Editing an antibody Fv against an archaeal Roadblock/LAMTOR2 domain protein

The target is a Roadblock/LAMTOR2 domain-containing protein from Archaea.

Target sequence: MCSLPLVIDALLRPLADLPGVVSVHLIDPDGFVVQTNGQPAGTDEIERWQSLVQTADKEAMTTLVMEQGYLILAPVSLRTLAVKCQRTTNLGAIRRVIKNLEWPA

Starting VH and VL, each numbered sequentially from its first residue: VH: QVQLVQSGAEVKKPGESVKVSCKASGYTSTYHKIHWVRQAPGQGLEWMGWIAIADGATQYNEKFKGRVTITADKSTSTAYMELSSLRSEDTAVYYCARFTLRDSYWGQGTTVTVSS VL: DIQMTQSPSSLSASVGDRVTITCKASQNIADFLAWYQQKPGKAPKLLISSASSLSSGVPSRFSGSGSGTDFTLTISSLQPEDFATYFCQQRLSELLTFGQGTKVEIK

All structures and effects on binding described here are computed predictions, and none has been tested by experiment.

The first mutant combines VH Arg98Lys with VL Ser50Tyr. VH Arg98 forms a salt bridge with target Asp30, while VL Ser50 lies against target Thr43 and hydrogen bonds to it. The mutant scores far below the parent sequence. The model cannot place it on the target with confidence, so its contacts cannot be read. Tyrosine may be too large for the serine's site, or lysine may fail to reproduce arginine's geometry.

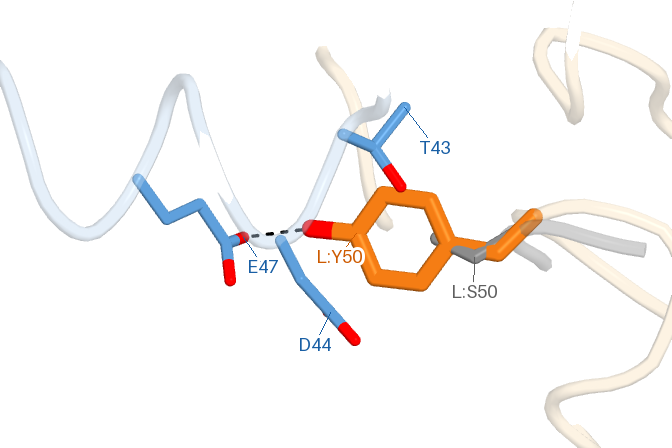
VL Ser50Tyr near target Thr43, Asp44 and Glu47, with the old side chain in gray, the new one in orange and target residues in blue. Each close-up shows one of several predicted models, with close polar atoms joined by dashes; the text follows the consensus of the predictions, so the two can differ.

Next come VH Tyr31Trp and VL Leu92Ile. VH Tyr31 rests on target Pro29 and Leu78, and VL Leu92 packs against target Val33 and shares a backbone hydrogen bond with it. This pair scores about level with the parent sequence, which is retained. Isoleucine preserves both interactions, but tryptophan finds no stable contact, and VL Ala30 leaves target Pro40. The packing at VH 31 may therefore contribute little.

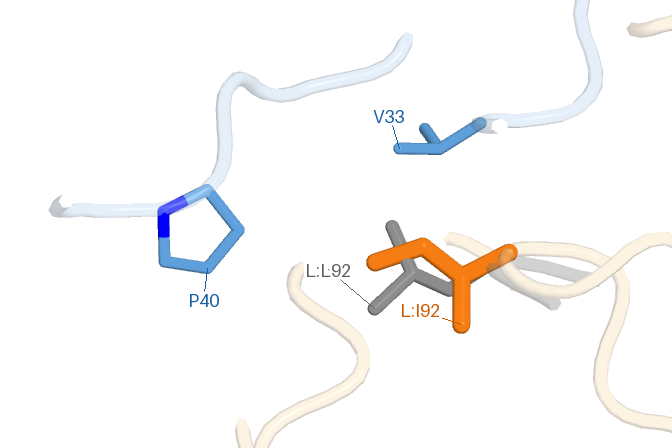
VL Leu92Ile beside target Val33 and Pro40.

VH Arg102Ile is tried with VL Arg91Lys. VH Arg102 makes salt bridges to Asp44 and Glu47 on a target helix, whereas VL Arg91 only grazes target Phe32. Together the edits score far below the parent sequence. The isoleucine lies against Glu47 without any charge pairing, and the lysine packs on Phe32. VH Leu101 gains target Ile46, and VL Asn28 loses target Pro40. The missing salt bridges are conspicuous, but that does not establish them as the cause.

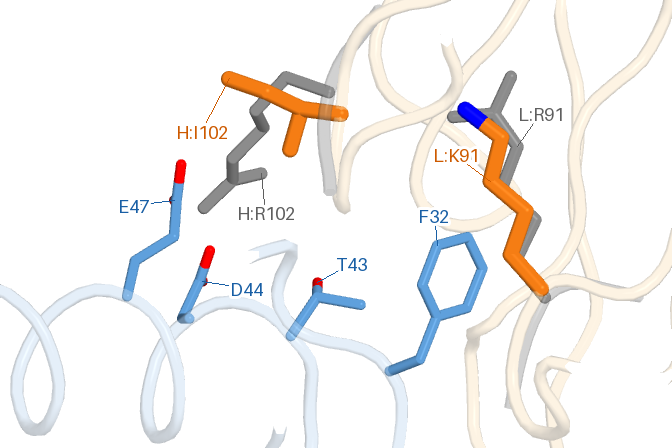
VH Arg102Ile and VL Arg91Lys with target Phe32, Thr43, Asp44 and Glu47.

VL Ser50Met, made alone, replaces the serine that hydrogen bonds to target Thr43. It scores far below the parent sequence. Methionine still touches Thr43 but loses the hydrogen bond. VH Arg102 also loses its salt bridge to target Asp44, and VL Glu94 comes off target Phe32. The site probably needs a small polar group, and a long side chain may disturb the fit more widely.

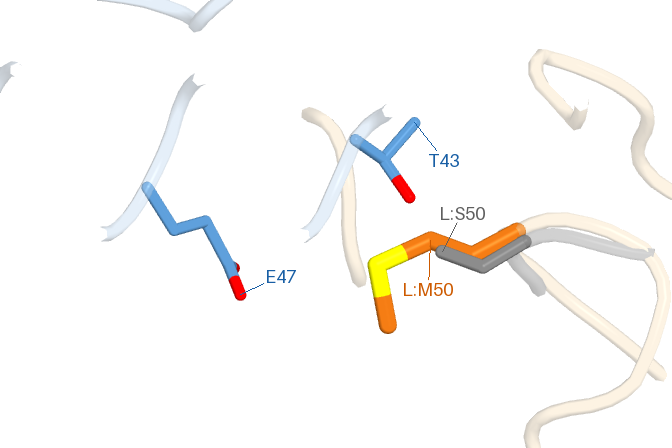
VL Ser50Met near target Thr43 and Glu47.

In CDR-L3, VL Glu94Ser changes a residue that packs on target Phe32 and sits close to target Asp28. The mutant scores above the parent sequence and takes its place. Serine keeps the contact with Phe32, and VH His35 now packs on that ring too. The likely reason is relief of repulsion, since a neutral side chain replaces a carboxylate that faced another negative charge.

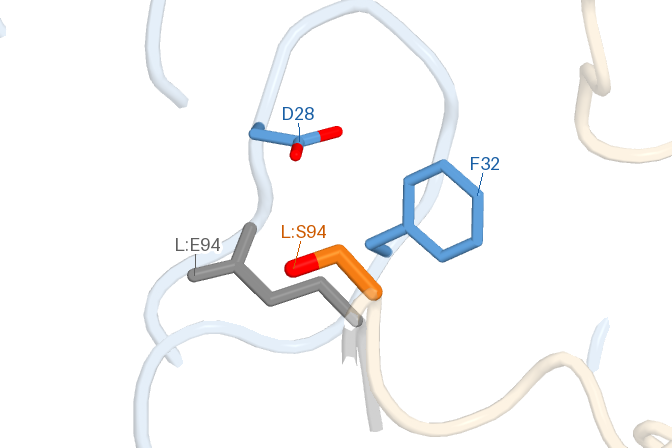
VL Glu94Ser with target Asp28 and Phe32.

With VL Ser94 in place, VH Arg102Ile is paired with VL Leu92Gly. The arginine touches target Thr43 as well as bridging to Asp44 and Glu47, and the leucine holds target Val33 by side chain and backbone. The result scores below the parent sequence. Isoleucine has no lasting contact, glycine hardly reaches Val33, and the binding pose moves. VH Tyr31 gains contacts with target Asp28 and Asp30, but VH Lys33 and Leu101 lose their backbone hydrogen bonds to Asp30. Glycine's flexibility could loosen the pairing with Val33, though either edit may be responsible.

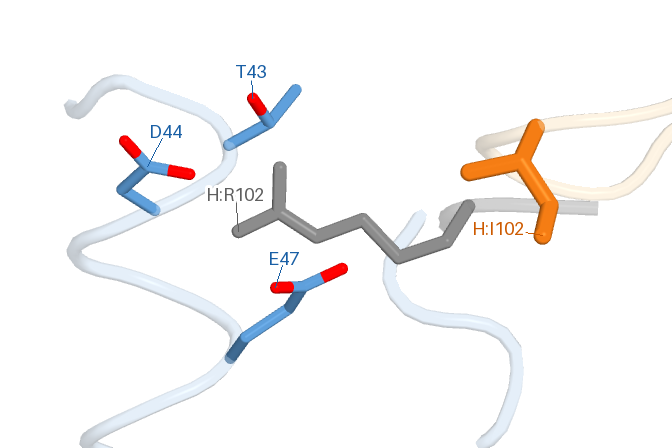
VH Arg102Ile near target Thr43, Asp44 and Glu47.

Another mutant carries VH Lys33Ala and VL Phe32Leu. VH Lys33 makes a salt bridge with target Asp28 and a backbone hydrogen bond to Asp30, while VL Phe32 covers target Val33, Gly42, Thr43 and Ile46. It scores about the same as the parent sequence, and neither edit is kept. Alanine only brushes Asp30, and leucine retains Thr43 and Ile46. New contacts may offset the losses: VH Asp55 pairs with target Arg79, VH Gln59 meets target Pro5, and VL Asp31 reaches target Gly42.

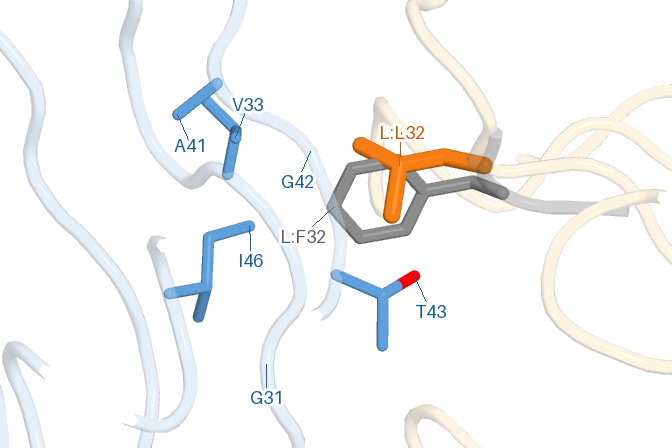
VL Phe32Leu among target Gly31, Val33, Ala41, Gly42, Thr43 and Ile46.

VL Asn28Ala and VL Asp31Gly both fall in CDR-L1. The asparagine lightly touches target Gln39 and Pro40, and the aspartate packs on target Thr43, hydrogen bonding to its backbone and side chain. This mutant scores far below the parent sequence. Alanine makes no consistent contact, and glycine leaves only a faint one with Thr43. The aspartate had much more to lose, which makes its removal the likelier cause, although the edits are not separated.

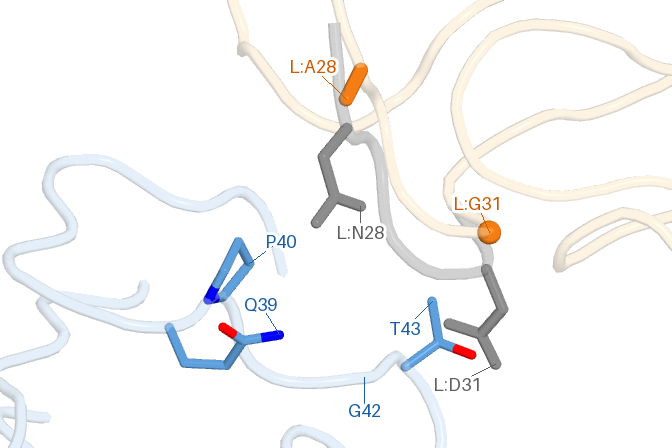
VL Asp31Gly and VL Asn28Ala with target Gln39, Pro40, Gly42 and Thr43.

VL Ser50Thr adds a methyl group to the serine that hydrogen bonds to target Thr43. It scores below the parent sequence. Threonine packs on Thr43 but does not form the hydrogen bond, perhaps because branching turns its hydroxyl away. Farther off, VH Lys33 gains a salt bridge to target Asp30, while it and VH Leu101 lose their backbone hydrogen bonds there. As with methionine, touching Thr43 seems a poor substitute for hydrogen bonding to it.

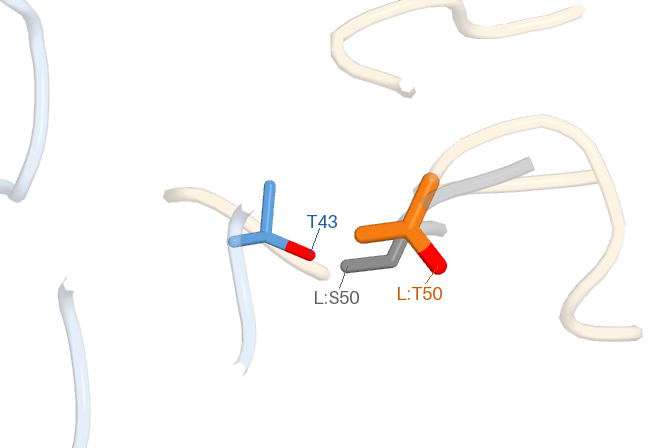
VL Ser50Thr beside target Thr43.

VL Asp31Thr and VL Leu92Phe alter, respectively, a hydrogen-bond partner of target Thr43 and the residue paired with target Val33. The combination scores far below the parent sequence. Threonine keeps the hydrogen bonds to Thr43, though not the packing. Phenylalanine lies on target Pro40 and gives up Val33, including the backbone hydrogen bond, and the contacts around target Phe32 rearrange. A ring too bulky for the Val33 site is a plausible explanation, but the change at VL 31 may also matter.

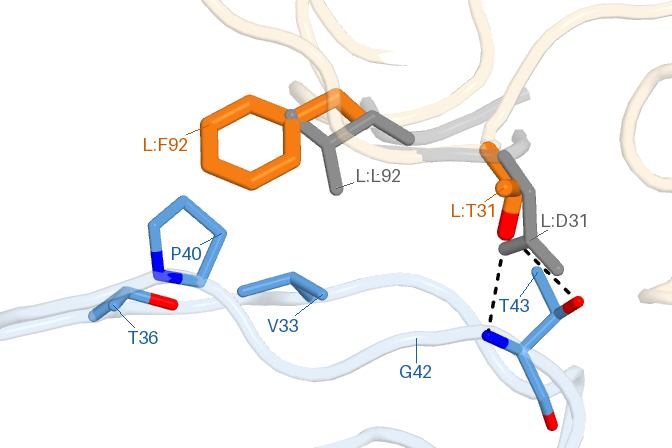
VL Leu92Phe and VL Asp31Thr with target Val33, Thr36, Pro40, Gly42 and Thr43.

VL Arg91Asp is combined with VL Leu92Ile, changing neighbors that skim target Phe32 and pair with target Val33. The mutant scores far below the parent sequence. Both positions keep their contacts, but VH Leu101 loses its backbone hydrogen bond to target Asp30. Because Leu92Ile was tolerated in an earlier pair, suspicion falls on the aspartate, whose negative charge may suit this acidic target surface poorly.

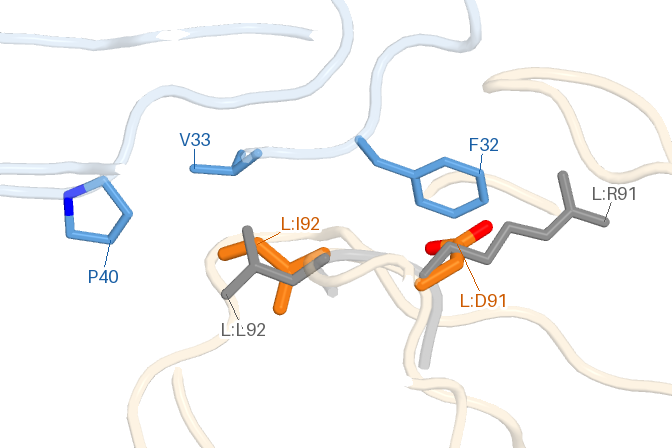
VL Leu92Ile and VL Arg91Asp near target Phe32, Val33 and Pro40.

The next edits are VH Tyr31Leu, at the contact with target Pro29 and Leu78, and VL Arg91Trp, at the edge of target Phe32. They score below the parent sequence. Leucine retains the tyrosine's partners, and tryptophan still makes little contact with Phe32 despite its size. Around target Asp30, backbone hydrogen bonds give way to a salt bridge from VH Lys33, as they did with VL Ser50Thr. These contacts do not clearly explain the drop.

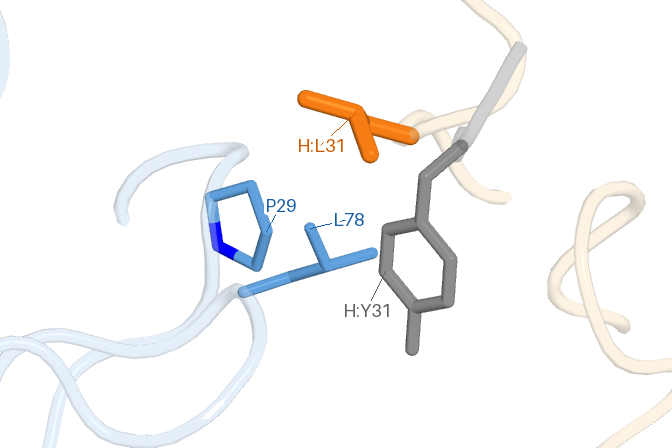
VH Tyr31Leu with target Pro29 and Leu78.

VH Arg102Val, on its own, replaces the arginine that touches target Thr43 and forms salt bridges with Asp44 and Glu47. It scores roughly even with the parent sequence, so arginine stays. Valine has no persistent target contact, and nothing else changes. The salt bridges apparently add little net benefit, possibly because water competes for the charges. Their loss alone is thus unlikely to explain the mutants containing VH Arg102Ile.

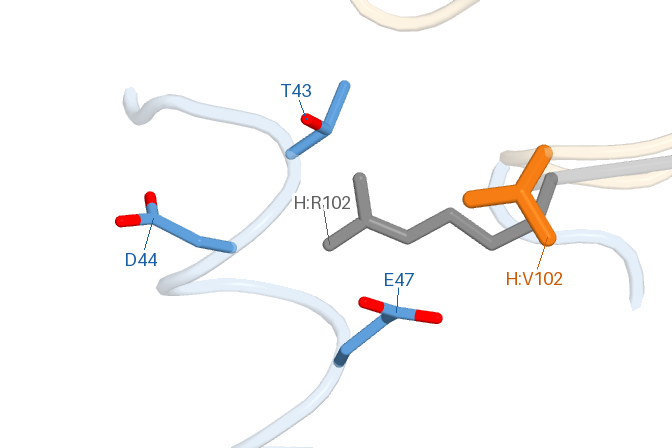
VH Arg102Val near target Thr43, Asp44 and Glu47.

VL Asp31Tyr is joined by VL Arg91Ser. The aspartate hydrogen bonds to target Thr43, and the arginine has only a glancing contact with target Phe32. This mutant scores far below the parent sequence. No reliable binding pose emerges. Tyrosine may crowd the start of the target helix at Thr43, but the serine's share is unknown.

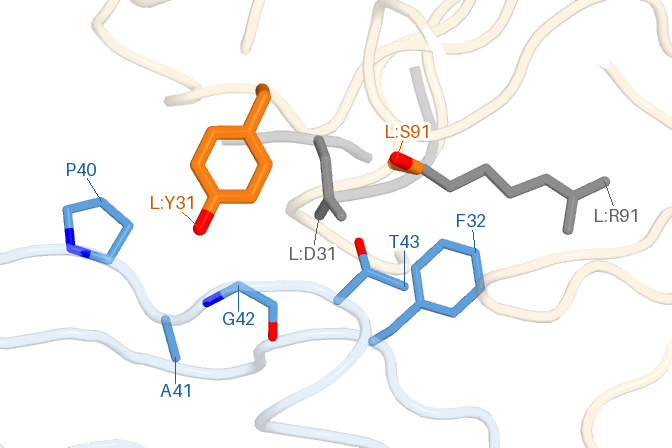
VL Asp31Tyr and VL Arg91Ser with target Phe32, Pro40, Ala41, Gly42 and Thr43.

VL Phe32Leu returns, now with VL Arg91Thr. The phenylalanine spans target Val33, Gly42, Thr43 and Ile46, while the arginine scarcely meets target Phe32. The pair scores above the parent sequence, and both edits are carried forward. Leucine keeps Thr43 and Ile46, and VL Thr91, VH Phe99 and VH Leu101 all pack on target Phe32 as VH His35 leaves it. The exchange of backbone hydrogen bonds for a salt bridge at target Asp30 recurs, but it also appeared in lower-scoring mutants. The smaller side chains may let the loops settle more closely around target Phe32, though neither edit can be credited alone.

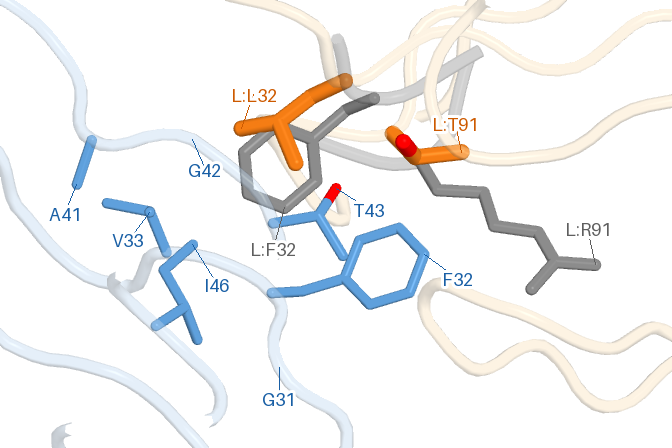
VL Phe32Leu and VL Arg91Thr among target Gly31, Phe32, Val33, Ala41, Gly42, Thr43 and Ile46.

On this background, VH Arg102Tyr replaces the arginine that bridges to target Asp44 and Glu47 and lies against the latter. It scores far below the parent sequence. Tyrosine packs on target Thr43 and Glu47 and hydrogen bonds to Glu47, but neighboring VH Leu101 loses target Phe32 and Thr43. Since valine was tolerated without salt bridges, the likelier problem is that the rigid ring displaces this leucine.

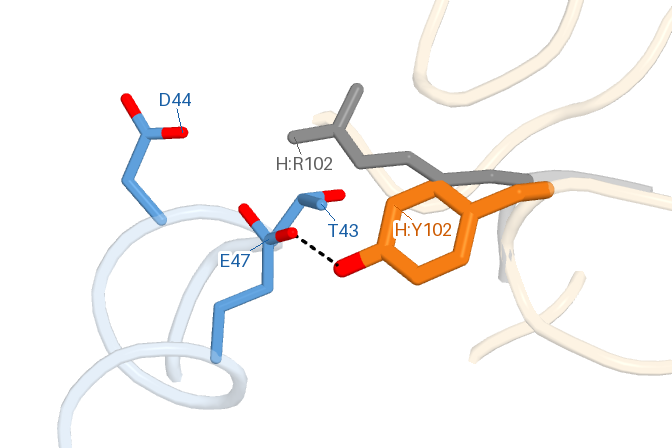
VH Arg102Tyr with target Thr43, Asp44 and Glu47.

The best design carries VL Phe32Leu, Arg91Thr and Glu94Ser, with VH unchanged. It scores far above the starting design, and its interface is predicted with confidence.

Final sequences: VH: QVQLVQSGAEVKKPGESVKVSCKASGYTSTYHKIHWVRQAPGQGLEWMGWIAIADGATQYNEKFKGRVTITADKSTSTAYMELSSLRSEDTAVYYCARFTLRDSYWGQGTTVTVSS VL: DIQMTQSPSSLSASVGDRVTITCKASQNIADLLAWYQQKPGKAPKLLISSASSLSSGVPSRFSGSGSGTDFTLTISSLQPEDFATYFCQQTLSSLLTFGQGTKVEIK

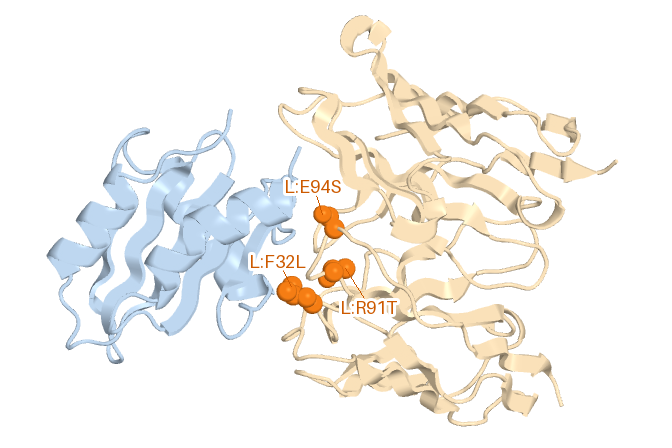
The final complex, with the target in pale blue, the binder in pale orange and side chains that differ from the start as orange spheres.

The predictions favor a binder that surrounds target Phe32 with uncharged side chains, here VH Phe99 and Leu101 and VL Thr91, Ser94 and Leu96. At target Thr43 they favor small hydrogen-bonding partners, VL Asp31 and Ser50, with VL Leu32 packing alongside on Thr43 and Ile46. Even threonine is a poorer fit at VL 50. At VL 92, leucine or isoleucine preserves the packing and backbone hydrogen bond with target Val33.

Positive residues complement the target's acidic patches, with VH Lys33 at Asp28 and Asp30 and VH Arg102 at Asp44 and Glu47, yet each can be replaced in some mutant without a predicted loss. The models argue against negative charge at VL 94 and probably VL 91, against larger side chains at VL 50, and against tyrosine at VH 102. On weaker evidence from paired edits, they also disfavor glycine or an aromatic ring at VL 31 and VL 92.